User: The target is a GlcG/HbpS family heme-binding protein from Pseudomonas.

Target sequence: MILTQSCLTLDLARHCLNATLQKASELNVRVSIAIVDVGGNLIHMAHMDGAPLQSRDIALNKALTAVGFGISTSQWQSRLERCSTAVQRGLPAQPTIALFGGGEPFRLTSQVIGAIGVSGASEAIDCECALAAIARATELLDLEQ

Starting minibinder: GKREMLQKMTRMIRNLRAVGEPSLEQDLRVLRFAMKEAQKEAEKLGISFEELKEIMKEALRRVGADTKELLEFVDRSVEEYKAE

In silico complex, binder last:
Amino acid sequence: MILTQSCLTLDLARHCLNATLQKASELNVRVSIAIVDVGGNLIHMAHMDGAPLQSRDIALNKALTAVGFGISTSQWQSRLERCSTAVQRGLPAQPTIALFGGGEPFRLTSQVIGAIGVSGASEAIDCECALAAIARATELLDLEQ
Amino acid sequence: GKREMLQKMTRMIRNLRAVGEPSLEQDLRVLRFAMKEAQKEAEKLGISFEELKEIMKEALRRVGADTKELLEFVDRSVEEYKAE
């Protein structure tokens, strides 16, 4: 039995990363950006000059978390509050998991096709930069239909 | 023009809402982003604050998200832009 999935291409990832860079510049912040495919493979990345060193890995972890769970990483504050104490303590300790805003999945219809992660500013600004990529992907995918 | 902007904002809100579980918190996060983008486009196109308000409320209606809370958020956002 085999699985067939739609995957984010590098070409689409380039447009999305540029939208995020433009948003970060508009907000006068310096961030790291990571874009992964459905398998969690890094497709594209940027580290803006002056962005914090640790933001590289955090952006990747946000992208991996978003593609892995299929939801915005900003949803995890509320979701953790509804979990057992064991999950609340254990899930954030797992490698490659970041349970705070700045990670967003890309979707084609209802299917996750990849994700973006952004880190280096406040949680809210990271999230806004990531949403710029999702909005750009939506525009481009709608035009192809 | 106004028709293209409505179509763009409707698609934006629909697709940004689709990335997780529905909730007022997530809808406000999406709408906050969408309002900022809409204001930038409205300035470029010469669309008035009243027209912006009506466009965004119609976009919410088309996606099935025209709740009292979200419609009030549109009103508050436009009033904040007028004060700036």

Advisor: All structures and binding outcomes here are computer predictions, not measurements.

User: V19, in the binder's first helix, makes a backbone-to-backbone hydrogen bond with target S72 and rests against P105. Is V19→D harmful or helpful?

Advisor: Harmful, by prediction. No reliable bound arrangement emerges, so there are no new contacts to describe. A charged carboxylate is probably costly to bury beside the target's nonpolar proline ring.

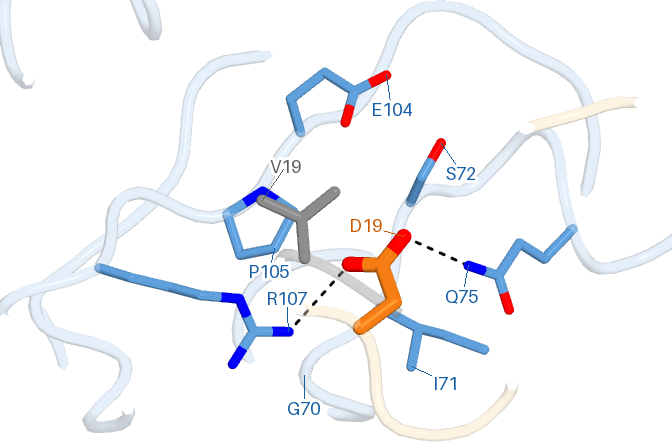
Binder V19→D near target S72, E104 and P105, with the old side chain gray, the new one orange and target residues blue. Dashes in these pictures mark polar contacts in a single prediction; only those that persist from model to model count as bonds in the text.

User: Binder K8, also in helix 1, forms a salt bridge with target E139. Is it correct to say that K8→R outperforms the starting design?

Advisor: No, predicted performance is on par. Arginine finds no stable partner, and binder R29 loses its salt bridge to target E104. The original pairing at position 8 seems dispensable.

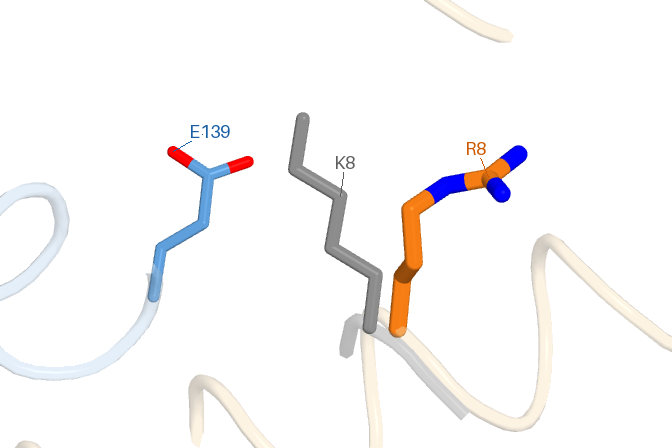
Binder K8→R with target E139.

User: In helix 2, binder E37 pairs with the opposite charge of target K23. Should I expect E37→Y to boost binding?

Advisor: No, expect a decline. The mutant cannot be placed on the target with confidence. Tyrosine removes the negative charge and adds a bulky ring, and either could be responsible.

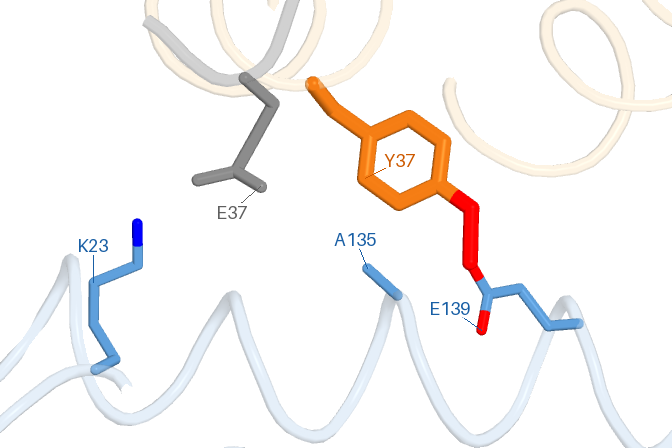
Binder E37→Y with target K23, A135 and E139.

User: Binder R29, in helix 2, hydrogen-bonds to target S74 and forms a salt bridge with E104. I'm deciding whether to order R29→K. Does it bind better or worse than the starting design?

Advisor: Neither, it is predicted to be about the same. Lysine keeps both interactions, adds a hydrogen bond to target S72 and lies against C127 and L131. One positive side chain apparently stands in for the other, and the extra contacts bring no clear gain.

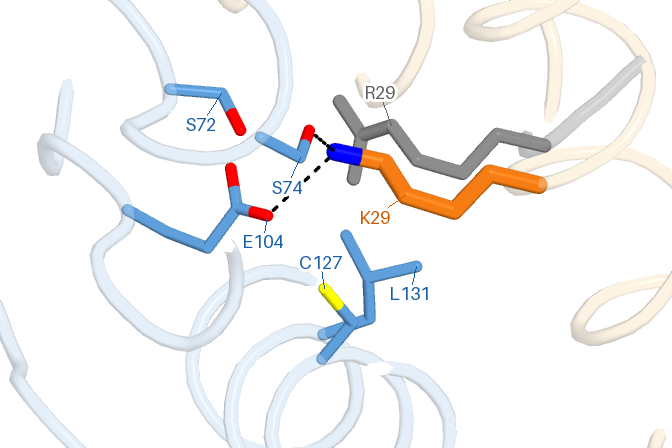
Binder R29→K among target S72, S74, E104, C127 and L131.

User: Binder N15, in helix 1, touches target T138, while binder F33, in helix 2, nestles against target E128, L131, A132 and A135. Could N15→R + F33→H boost affinity?

Advisor: No, it sharply reduces predicted binding, leaving no trustworthy model of the complex. Polar histidine may suit that largely nonpolar helical patch poorly, but this mutant cannot separate the two substitutions.

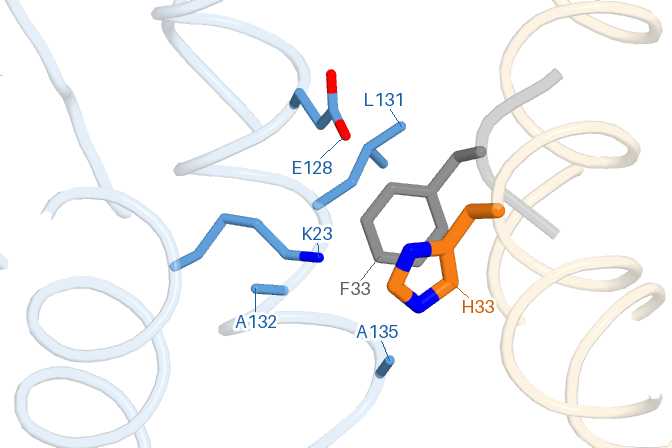
Binder F33→H with target E128, L131, A132 and A135.

User: Binder loop residue E21 hydrogen-bonds through its backbone to target Q75 and forms salt bridges with R79 and R82. Binder R29 engages target S74 and E104. Tag E21→R + R29→P as better, worse or tie.

Advisor: A predicted tie. Binder R21 sits near the like charge of target R82, and binder P29 touches target C127. Binder A18 and V19 lose their hold on target R107, S72 and P105, while binder L16, V30 and R32 gain contacts with target A135, L131 and E128, respectively. This shifted packing may offset a charge reversal and a helix proline, both normally risky. The starting design remains the current lead.

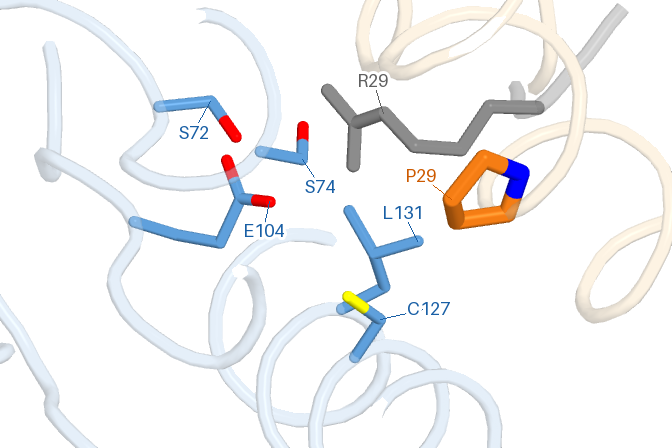
Binder R29→P with target S74, E104 and C127.

User: Binder F33 covers target E128, L131, A132 and A135. Is F33→L alone harmful or helpful?

Advisor: Very harmful, according to the prediction, and no convincing binding mode remains. Leucine is hydrophobic too, so this patch probably needs the size and flat face of the phenylalanine ring.

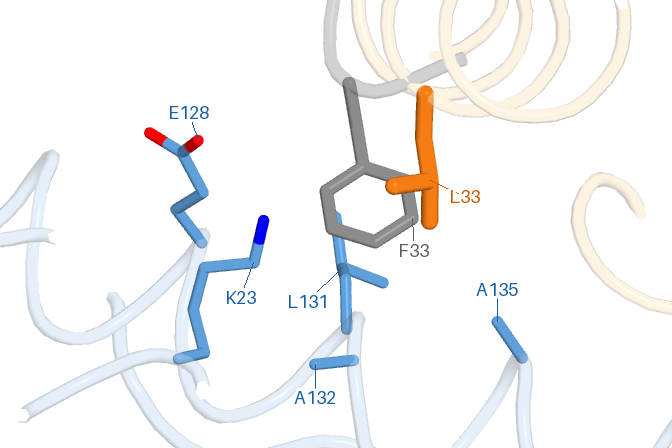
Binder F33→L with target E128, L131, A132 and A135.

User: Returning to binder E37 and its salt bridge with target K23, is it correct to say that E37→W outperforms the current lead?

Advisor: No, it is predicted to underperform by a wide margin, and its placement on the target is uncertain. Like tyrosine, tryptophan gives up the charge pair, and its larger ring may be harder still to accommodate.

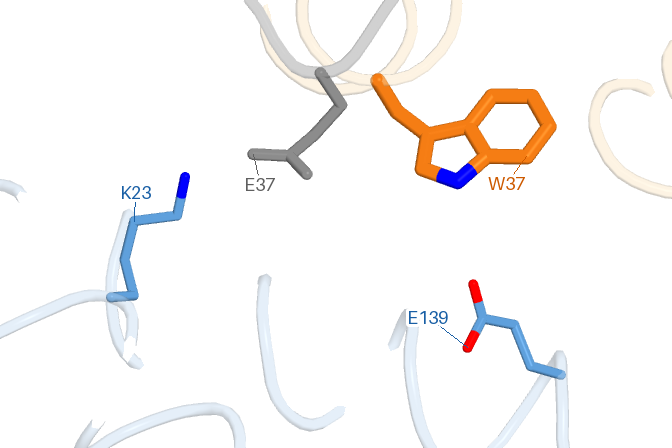
Binder E37→W with target K23 and E139.

User: Binder A18, late in helix 1, makes a backbone hydrogen bond to R107 on a target strand. Should I expect A18→K to boost binding?

Advisor: Yes, a boost is predicted. The backbone bond persists, and neighboring binder V19 now also touches target I134. Lysine adds no partner of its own, so the benefit may come indirectly, from snugger seating of the helix end. This mutant becomes the current lead.

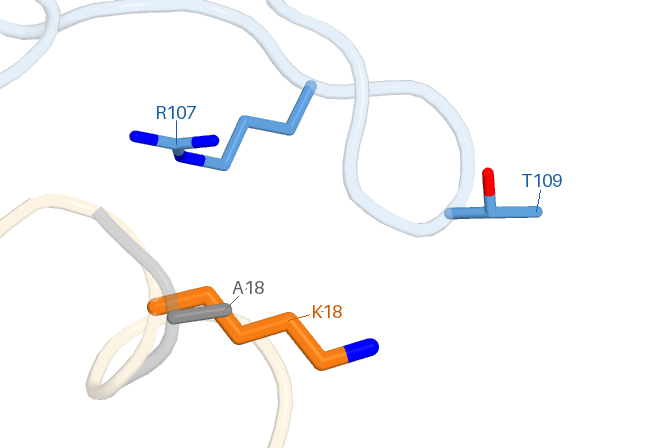
Binder A18→K with target R107 and T109.

User: Binder V19 now contacts target S72, P105 and I134, while binder Q26, in helix 2, only grazes target S74 and Q75. If I order V19→T + Q26→T, does it bind better or worse than the current lead?

Advisor: Better; modelled binding improves. Binder T19 keeps valine's backbone bond and packing, binder T26 hydrogen-bonds to target Q75, and binder R29 gains contact with target C127. Unlike aspartate, threonine is neutral and shaped like valine, which probably lets it fit position 19. The new hydrogen bond may help, though neither substitution is tested alone. Both are carried forward with A18→K.

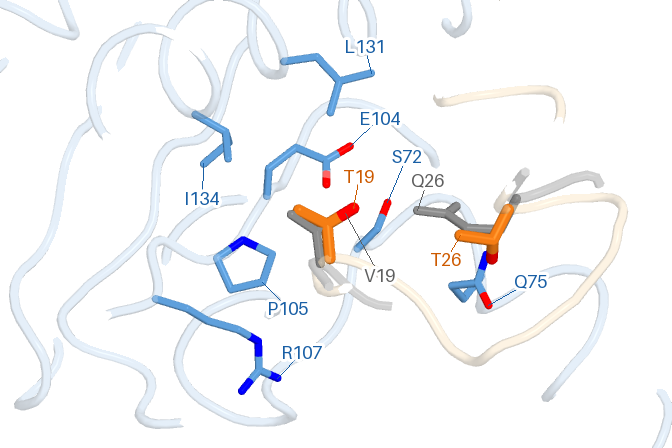
Binder V19→T + Q26→T with target S72, Q75, P105 and I134.

User: Binder E37 still pairs with target K23. Could E37→Q boost affinity?

Advisor: No, it is expected to reduce binding. Glutamine hydrogen-bonds to target K23, and binder K18 gains a hydrogen bond to the backbone of target T109. Since glutamine is about the size of glutamate, the decline suggests that the charge itself matters, consistent with both aromatic mutants.

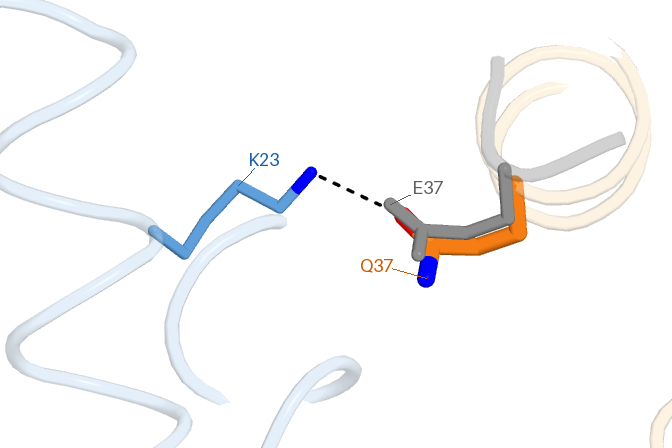
Binder E37→Q with target K23.

User: In the binder's loop, G20 brushes target Q75, and binder E21 engages target Q75, R79 and R82. Tag G20→H + E21→Q as better, worse or tie.

Advisor: Worse, with a large predicted drop. Binder H20 touches target S72 and hydrogen-bonds to E104, but binder Q21 loses the salt bridges and hardly reaches target Q75. Binder E25 and T26 lose their hydrogen bonds, and R29 its salt bridge. Lost charge, a loop reshaped by replacing glycine, or both could be responsible.

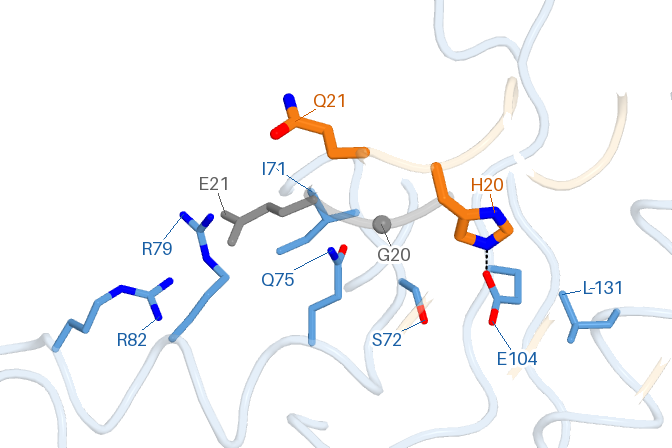
Binder G20→H + E21→Q with target S72, Q75, R79, R82 and E104.

User: Binder L70, in helix 4, has no lasting contact with the target. Is L70→A harmful or helpful?

Advisor: Neither, by prediction. Alanine makes no stable contact either, although binder R32 now touches target E128. The position probably lies too far from the interface to matter much, and the current lead keeps leucine.

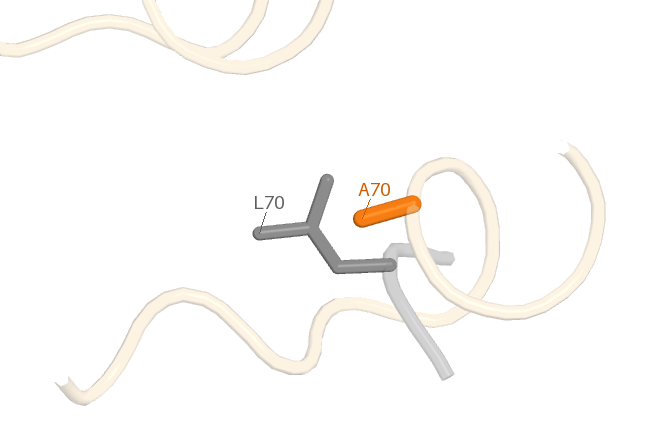
Binder L70→A, with no target residue near enough to show.

User: On helix 2, binder E25 hydrogen-bonds to target S78, and binder K40 forms a salt bridge with target E26 near the like-charged K23. Is it correct to say that E25→S + K40→H outperforms the current lead?

Advisor: No, its computed binding is far weaker. Binder S25 only skims target Q75, and binder H40 has no steady partner. Both shorter side chains seem unable to maintain the old polar links, but which loss costs more is unresolved.

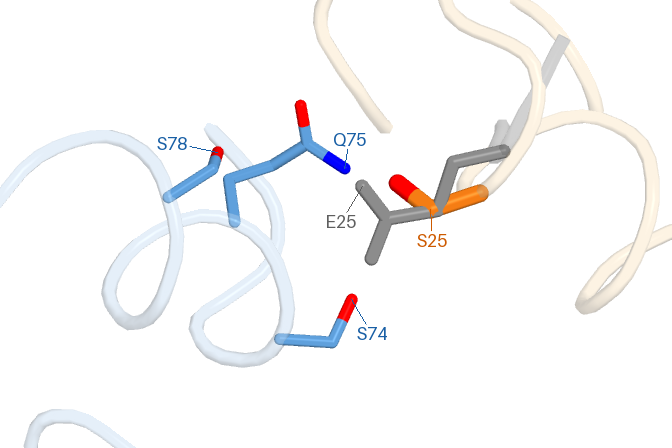
Binder E25→S with target S74, Q75 and S78.

User: Binder E21 holds target Q75 through its backbone, and R79 and R82 through its charge. Should I expect E21→K alone to boost binding?

Advisor: No, expect a steep decline. The backbone bond survives, but the salt bridges vanish and lysine sits near target R79, probably replacing attraction with repulsion. The earlier tie involving E21→R came in a different background, with R29→P and shifted contacts that may have masked such a cost.

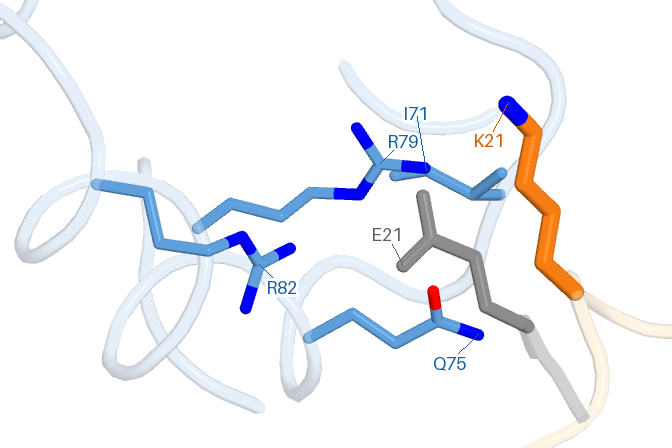
Binder E21→K with target Q75, R79 and R82.

User: Binder K36, in helix 2, forms a salt bridge with target E128. I'm considering ordering K36→G. Does it bind better or worse than the current lead?

Advisor: Better; predicted binding improves. Glycine makes no stable contact, and binder E21 loses its bridge to target R82. However, binder R32, F33 and K40 gain packing against target E128, K23 and E26, respectively. Removing the long side chain may let helix 2 settle closer, outweighing glycine's usual cost to a helix. The substitution joins the current lead.

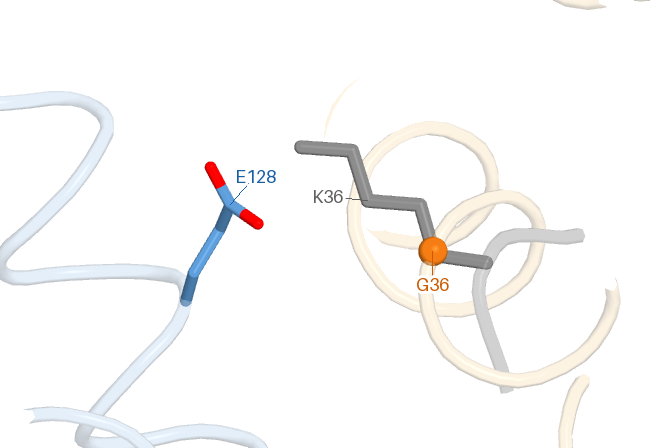
Binder K36→G with target E128.

User: Binder R3, early in helix 1, has no consistent target partner. Could R3→E boost affinity?

Advisor: No, modelled binding stays level. Glutamate also lacks a partner, which probably explains why the charge reversal is tolerated. Binder T19 gains a hydrogen bond to target E104 and binder E21 leans on target R79, without clear benefit, so the substitution is not kept.

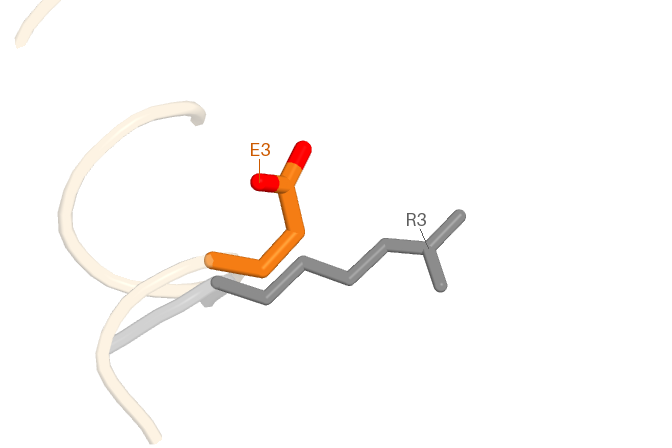
Binder R3→E, with no target residue near enough to show.

User: Which design is best overall?

Advisor: The one carrying A18→K + V19→T + Q26→T + K36→G. It is predicted to bind far better than the starting design, with a confidently modelled interface.

Final sequence: GKREMLQKMTRMIRNLRKTGEPSLETDLRVLRFAMGEAQKEAEKLGISFEELKEIMKEALRRVGADTKELLEFVDRSVEEYKAE

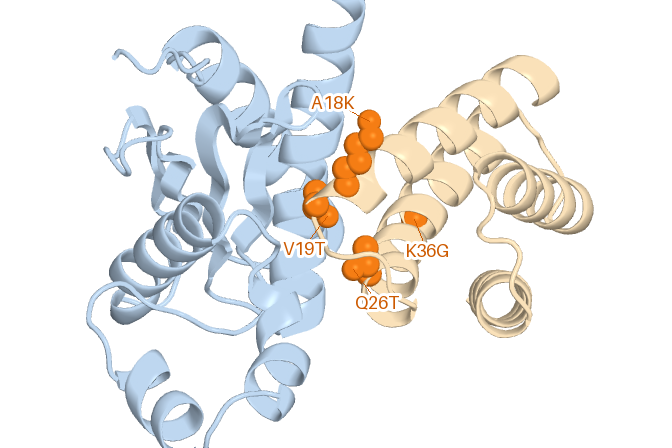
The final complex, with the target pale blue, the binder pale orange and side chains that differ from the start as orange spheres.

User: What does this target want from a binder?

Advisor: The predictions favor phenylalanine at binder position 33, lying on the target helix that carries L131, A132 and A135. They also favor negative charges at binder positions 21 and 37, facing target R79 and K23, respectively.

At the end of helix 1, they favor lysine at 18 and a small, neutral, branched residue at 19, preserving backbone bonds to target R107 and S72 and packing against P105 and I134. Along helix 2, threonine at 26, tested only together with threonine at 19, reaches target Q75. Arginine or lysine serves at 29, and glycine is preferred to lysine at 36.

They argue against aspartate at 19, lysine at 21, leucine at 33, and glutamine or large aromatics at 37. N15→R + F33→H, G20→H + E21→Q and E25→S + K40→H are disfavored as pairs. Salt bridges are best judged individually: those from binder positions 8 and 36 appear expendable, while the predictions favor keeping the glutamates at 21 and 37.